# Fitting a helical minibinder to an ArsR family regulator

How can a small protein cover greasy side chains without stranding the charges beside them? That is the problem posed by this ArsR family transcriptional regulator from Actinomycetes, where leucine, valine, proline and methionine lie among arginines and acidic residues. All structures and outcomes here are model predictions, untested by experiment.

The target sequence is: MAINHEGGRCVSADVAAGIPPAVALFHSLADETRLRIVQRLARGEARVVDLTAELGLAQSTVSKHLACLRDCGLVDYRAEGRQSFYALVRPELMDLLAATEQLLSATGHAVALCPVHGPGQ

The 88-residue starting binder is: MSPAERRTARRARRIKGALEYLVGLMRFAVRRGSVEPQLRAYFERALPKLRRVVEQAERINSSPEVRRLAREGRELVAKARRLLEENR

Predicted complex (target, then binder):
């Protein structure tokens, strides 16, 4: 993302440099199907076939959403034989979801997004 | 079960879930072939905090459910610690 500026340090540019990646992160999470995938992966790794069966979605749809989440660095996979097992690879995301639950509760929506809490709780 | 016991049980379930996720992520990283330094640093900061919460829940022992969850959490902390040590 960041190309270093050779000419020195710009405080305004450093602050503004965080906005595009933050927008991309929120965009990657602003989808019901992707949030359901994230919730499922919070409980453990899964193959695409597992996600299609559990979420009732076409394999191409699940693969597309996984690609989006991987492009943002939130999921990755490991190969085992011919199978790919996907996981949430940023534990910081669990902290974000916990904070989101707290915010939603404060605004009158008592919901559960994830059964886990970040370690700071 | 009293309201206080229900709150303690909810907290214990959430801590167990966090530990399950972290153990699973460590296993994923090990099976993939390496534990990245950033992930290792996260675990080194998080596990002591989670262990303390589990130990406190175990000492309070407010209900059979909390006792079970604390025991399972203790086992998960030990598993996560072992995975870290075996995969420096």
């Amino acid at each position: 993302m960041a190309i270093n500026h050779e000419g020195g340090r710009c405080v305004s540019a450093d602050v503004a440099a965080g906005i595009p990646p933050a927008v991309a992160l929120f965009h990657s999470l602003a989808d019901e199907t992707r949030l359901r995938i994230v919730q499922r992966l919070a409980r453990g790794e899964a193959r695409v076939v597992d996600l299609t069966a559990e979420l009732g979605l076409a394999q191409s749809t699940v693969s597309k959403h996984l690609a989006c989440l991987r492009d943002c660095g939130l999921v990755d996979y490991r190969a085992e034989g011919r199978q790919s097992f996907y996981a949430l690879v940023r534990p910081e995301l669990m902290d974000l979801l916990a904070a989101t639950e707290q915010l939603l509760s404060a605004t009158g929506h008592a919901v559960a997004l994830c059964p886990v809490h970040g370690p700071g709780q | 079960m009293s309201p206080a016991e229900r709150r303690t049980a909810r907290r214990a379930r959430r801590i167990k879930g966090a530990l399950e996720y972290l153990v699973g992520l460590m296993r994923f990283a090990v099976r993939r072939g390496s534990v990245e330094p950033q992930l290792r640093a996260y675990f080194e900061r998080a596990l002591p905090k989670l262990r303390r919460v589990v130990e406190q829940a175990e000492r309070i022992n407010s209900s059979p459910e909390v006792r079970r969850l604390a025991r399972e959490g203790r086992e998960l902390v030990a598993k996560a610690r072992r995975l870290l040590e075996e995969n420096r």

Each design makes substitutions in the incumbent, the best binder so far, and is compared with it.

## The first helix and its partners

What happens when the starting binder receives R14F, A18D and L25A?

Result: The set is predicted to be very harmful. Binder R14 normally pairs with target E101 and hydrogen-bonds to target H117, while binder L25 rests on target V89 and P91. Phenylalanine cannot form that salt bridge, alanine covers less surface, and D18 puts a charge near target V116. No reliable pose emerges, so any of these could be responsible.

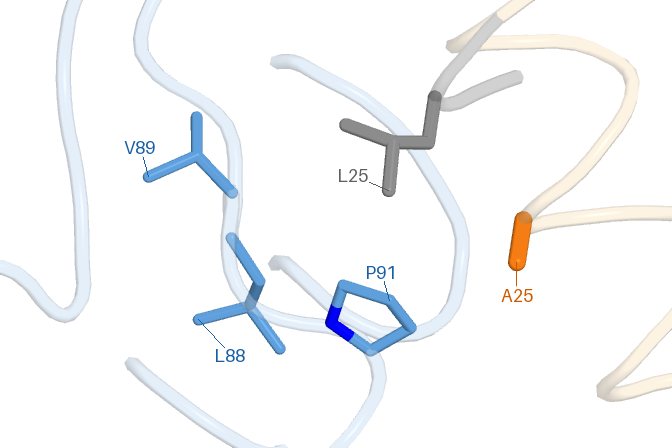
L25A overlaid on the earlier pose near target L88, V89 and P91, with the old side chain gray, the new one orange and target residues blue. Here and below, any dashes link polar atoms that lie close in one sampled model; a bond that most other predictions lack is treated as absent in the text.

Are F28Y, R32K and L50K tolerated together?

Result: The calculation strongly disfavors them. Binder F28 lies against target Y77, R78, A87 and V89, and binder R32 pairs with target D76. The replacements look mild, but binder L50 has no stable target contact, so lysine there might disturb the binder's own fold. The pose is too uncertain to tell.

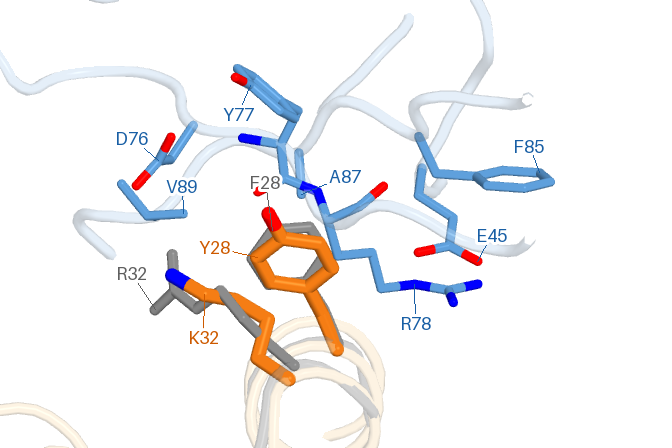
F28Y and R32K overlaid on the earlier pose near target D76, Y77, R78 and A87.

What about G17K, Y21W and L25M?

Result: They are predicted to weaken binding greatly. Binder Y21 sits among target A42, L88, P91 and M94 and hydrogen-bonds to the L88 backbone. Tryptophan is larger and lacks the hydroxyl, and lysine adds charge near target V116, but no dependable complex is available to separate these effects.

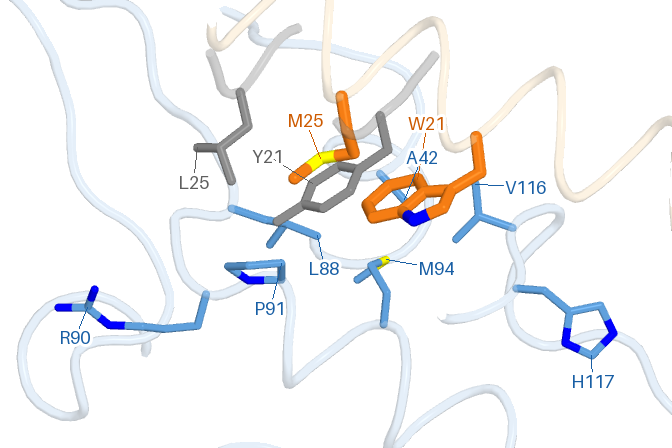
Y21W and L25M overlaid on the earlier pose near target A42, L88, P91 and M94.

How do R14V, F28M and A46V fare?

Result: This combination is expected to hurt badly, and its placement is uncertain. The binder gives up its salt bridge to target E101 and the flat ring that covers the target's strands. Binder A46 has no lasting target contact to lose.

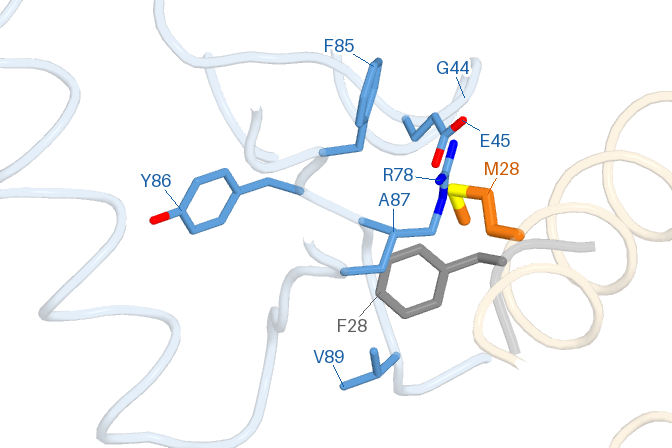
F28M near target R78, F85, A87 and V89.

## Across both helices

What follows from R13A, G17E, Y42F and L50I?

Result: The prediction is strongly deleterious, with no trustworthy pose. Binder Y42 touches target P91 and E92 and hydrogen-bonds to target D95, a bond that phenylalanine's ring cannot make. Glutamate near target V116 is another suspect, while binder R13 and L50 hold no stable target contacts.

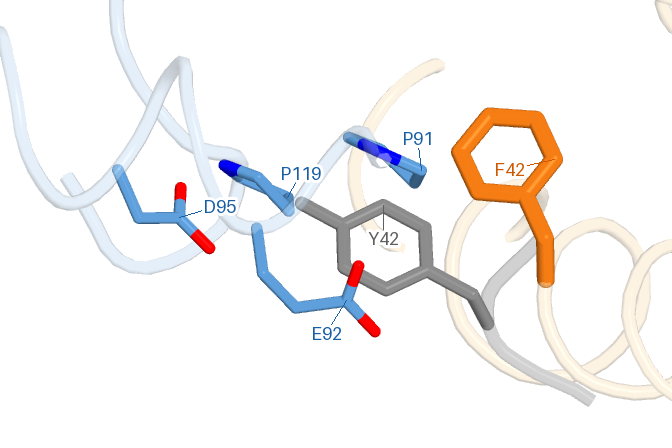
Y42F overlaid on the earlier pose near target P91, E92 and D95.

What does Q38R do alone?

Result: It is predicted to be very harmful. Binder Q38 has no persistent partner, whereas the arginine approaches target R70. The pose moves, and binder Y42 loses its contacts with target E92 and D95. An unbalanced approach of like charges may be the cost.

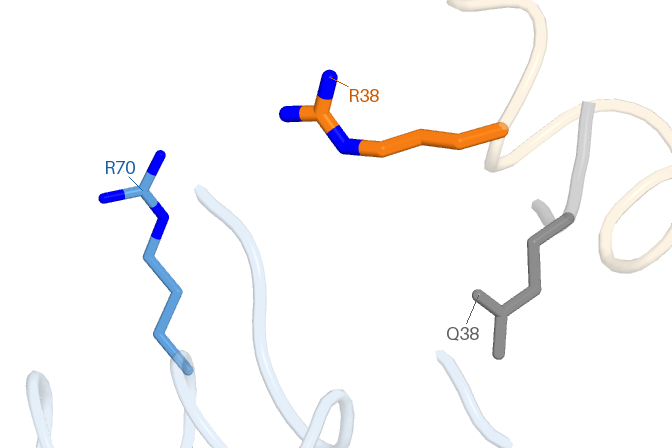
Q38R near target R70, with the old binder overlaid on the new pose.

And L25M alone?

Result: It is predicted to be neutral, and the starting binder remains the incumbent. Methionine keeps target V89 and P91 and also reaches target L88 and R90. Elsewhere, binder Y21 exchanges backbone partners and leaves target P91, so gains and losses may cancel.

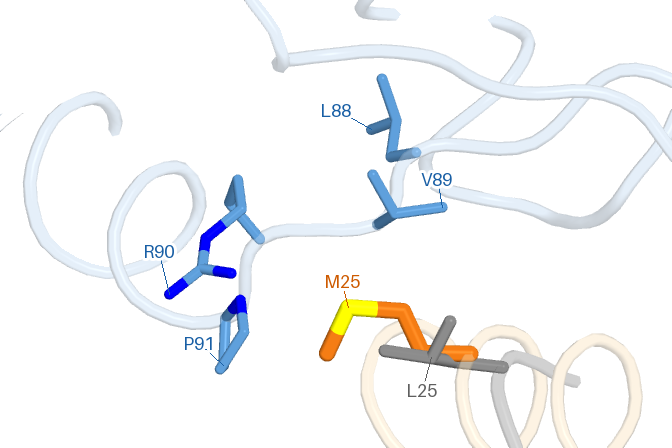
L25M beside target L88, V89, R90 and P91.

What if L25M comes with R14Q and F28N?

Result: The calculation disfavors the trio heavily and cannot place it reliably. Since L25M alone is harmless, suspicion falls on its companions. Glutamine cannot make a salt bridge with target E101, and small, polar asparagine is an unlikely cover for target A87 and V89.

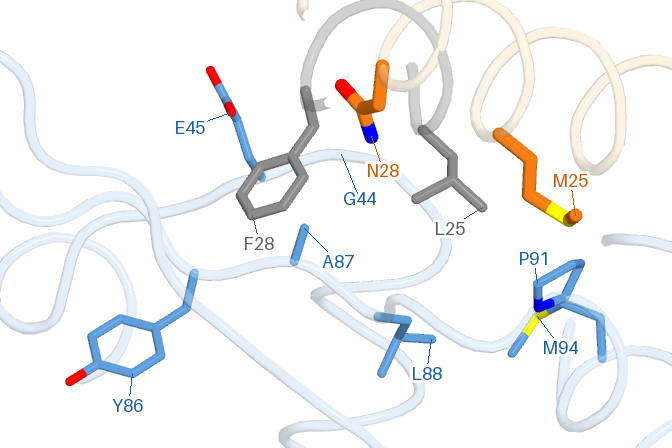
F28N and L25M overlaid on the earlier pose near target A87, L88 and P91.

And if L25M comes with Y21H and F28Y?

Result: Binding is predicted to weaken sharply, again without a settled pose. Both rings remain aromatic, but histidine may fall short of the target L88 backbone, and tyrosine adds a hydroxyl to accommodate beside the target's strands. Neither change is tested alone.

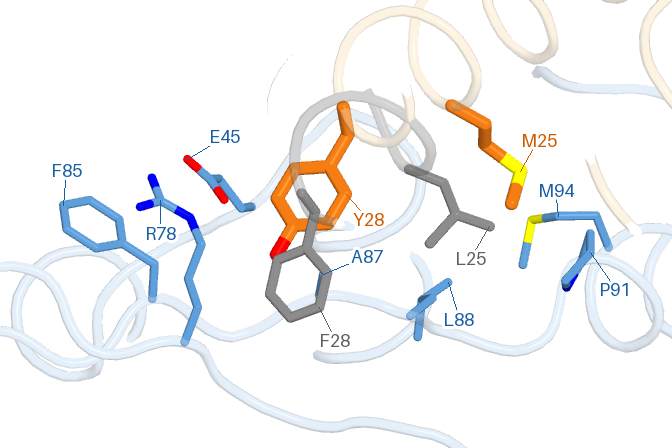
F28Y and L25M overlaid on the earlier pose near target R78, A87, L88 and P91.

## Around positions 17 to 22

What do R10H, G17W and L39N do?

Result: They are predicted to be beneficial, and all three enter the new incumbent. Binder G17 only grazes target V116, whereas tryptophan lies against target L97, C114 and P115. Binder N39 gives up leucine's contact with target P91, and position 10 stays unengaged. The pose shifts, with binder Y21 now bonding to the backbone of target R90 and M94. New nonpolar burial by W17 is the likeliest benefit, though it is not isolated.

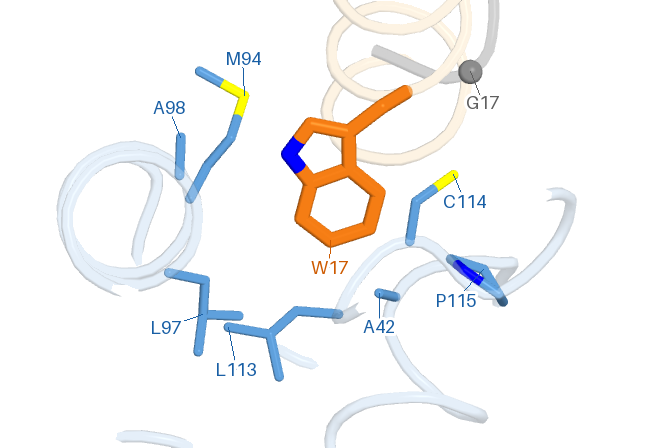
G17W among target M94, L97, C114 and P115.

How does this incumbent take R13V, Y21N, R31L and R32H?

Result: They are expected to hurt severely, and no credible pose is found. Asparagine cannot match the reach of binder Y21 across target A42, L88, L93 and M94. The charges by which binder R31 and R32 pair with target E45 and D76 also go, as does the arginine that touches target H117.

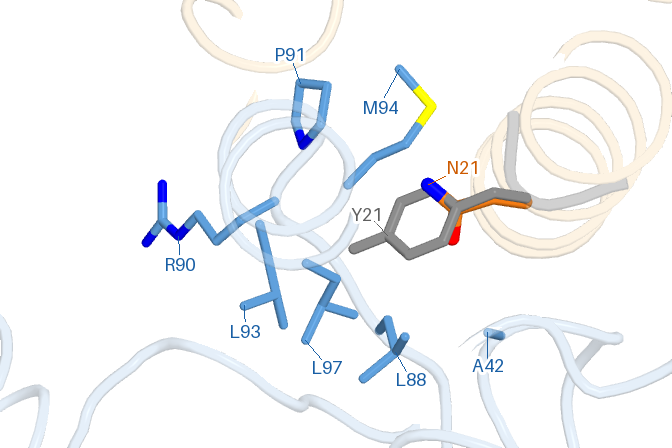
Y21N overlaid on the earlier pose near target A42, L88, L93 and M94.

What is the effect of L22E?

Result: This single substitution is predicted to be strongly deleterious. Binder L22 leans on target M94, but glutamate merely brushes M94 and P91. A carboxylate probably loses hydration here and gains no charged partner in return.

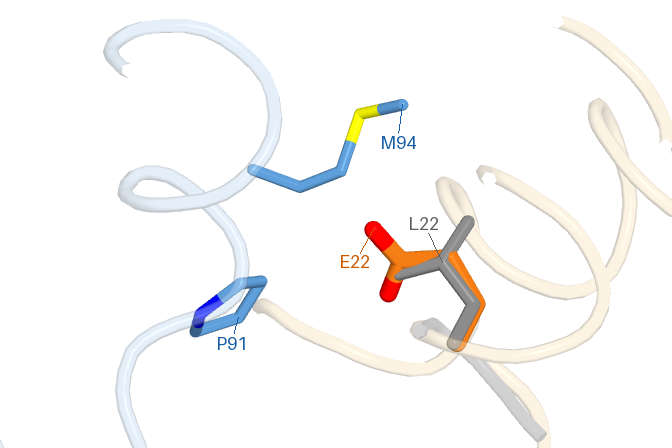
L22E near target P91 and M94.

## The middle of the first helix and the charged rim

How do E20Y, L25I, R31N and R32K compare?

Result: They are strongly disfavored by the calculation. Binder Y20 gains a contact with target V116, while I25 loses target R90. Binder N31 trades a salt bridge to target E45 for a hydrogen bond, and K32 still pairs with target D76. These modest changes do not clearly explain so large a setback.

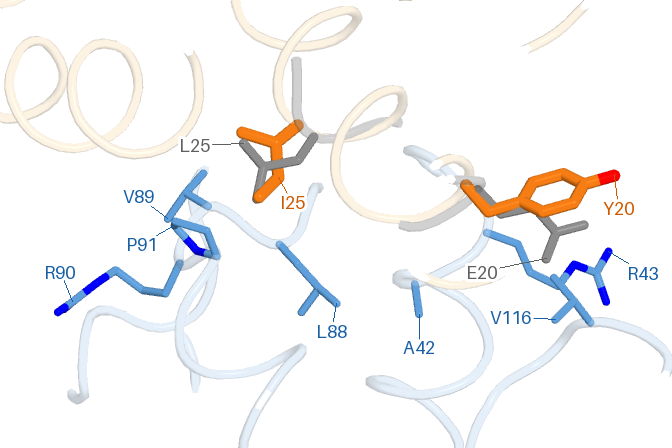
L25I and E20Y near target R43, V89, P91 and V116.

What about E20V, R31Y, R32Y and R45T?

Result: The set is predicted to be very harmful, and the pose is unresolved. Binder E20 has only glancing contacts, but the three arginines pair with target E45, D76 and E92, respectively. Removing three salt bridges at once is a plausible cause.

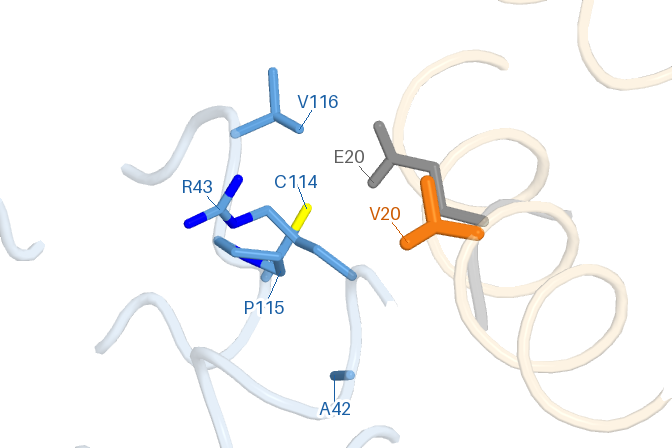
E20V overlaid on the earlier pose near target A42, R43, P115 and V116.

Do K16T, E20R and R32N suit the site?

Result: A large weakening of binding is predicted, with no firm placement. Threonine shortens the binder side chain that touches target V116, arginine brings positive charge near target R43, and asparagine forfeits the salt bridge to target D76. Their shares are unknown.

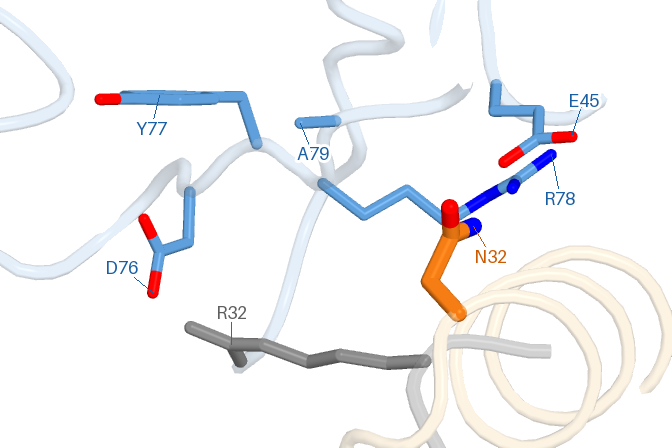
R32N overlaid on the earlier pose near target D76, Y77 and R78.

What does L25M do in the present incumbent?

Result: It is predicted to be helpful and is carried forward. Methionine touches the same target V89, R90 and P91 as leucine. The gains lie on the second helix, where binder N39 bonds to target D76 and meets V89, and binder Y42 bonds to target R90. Flexible methionine may let that helix settle, an advantage it does not bring to the starting binder.

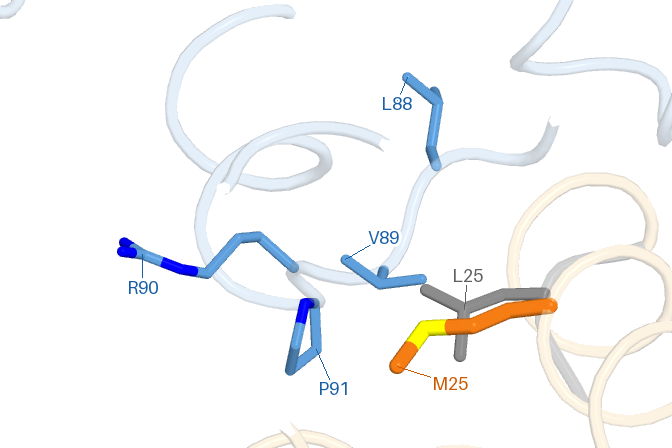
L25M against target V89, R90 and P91.

## The edges of the interface

What comes of E20V, Q38R, V53A and G73A?

Result: The calculation favors them, and all four join the incumbent. Binder V20 rests against target R43, which glutamate only skims, and binder W17 gains a hydrogen bond to the target M94 backbone. Binder R38 is still near target R70 but now also pairs with target D76, which may offset the repulsion. Binder A53 and A73 have no stable target contacts, so any contribution is probably through the fold. No one substitution can claim the gain.

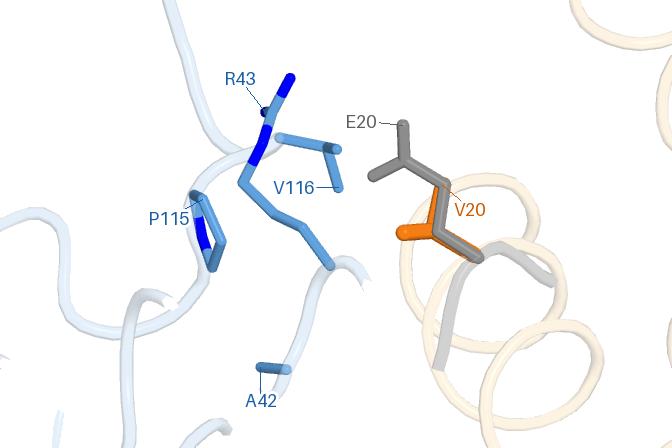
E20V near target A42, R43, P115 and V116.

What happens with R13N, F28Y, N39Y and A46I?

Result: They are expected to hurt greatly, leaving the pose in doubt. Binder R13 has no stable partner, but F28 and N39 both meet target D76 and V89, and A46 touches target P91. Enlarging three contacting side chains may crowd the interface.

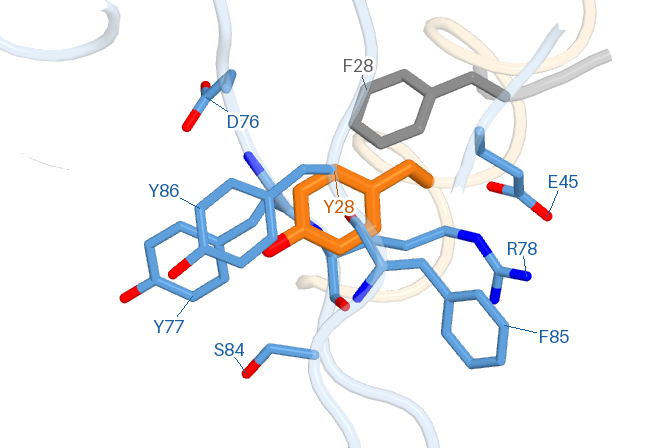
F28Y overlaid on the earlier pose near target D76, Y77 and R78.

## What the target asks of a binder

The best design carries R10H, G17W, E20V, L25M, Q38R, L39N, V53A and G73A. It has a confidently modelled interface and is strongly favored over the start.

Its sequence is: MSPAERRTAHRARRIKWALVYLVGMMRFAVRRGSVEPRNRAYFERALPKLRRAVEQAERINSSPEVRRLAREARELVAKARRLLEENR

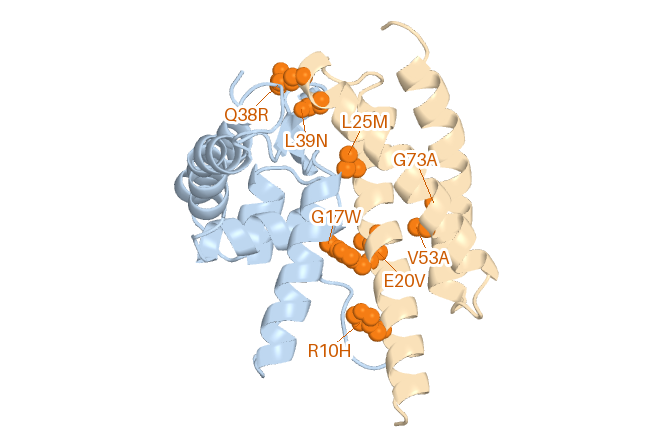
The final complex, with the target pale blue, the binder pale orange and side chains that differ from the start as orange spheres.

The predictions favor a largely nonpolar stripe along the binder's first helix. W17 supplies a broad ring against target M94, L97 and C114 through V116. Y21 combines ring contacts with a hydrogen bond to the target backbone, L22 covers target M94, M25 fits target V89 and P91, and F28 lies over the target's strands. Every design replacing Y21 or F28 fares much worse, although always with other changes present.

Around that stripe, the favored design matches charges: binder R31 with target E45, R38 with D76, R45 with E92 and K49 with D95. Binder N39 and Y42 add hydrogen bonds, and R32 rests against target R78.

The predictions argue against an acid at binder position 22, an arginine near target R70 with no acidic partner, and stripping several rim charges at once. They also favor judging each substitution in context, since both L25M and Q38R appear in the best design without helping the starting binder.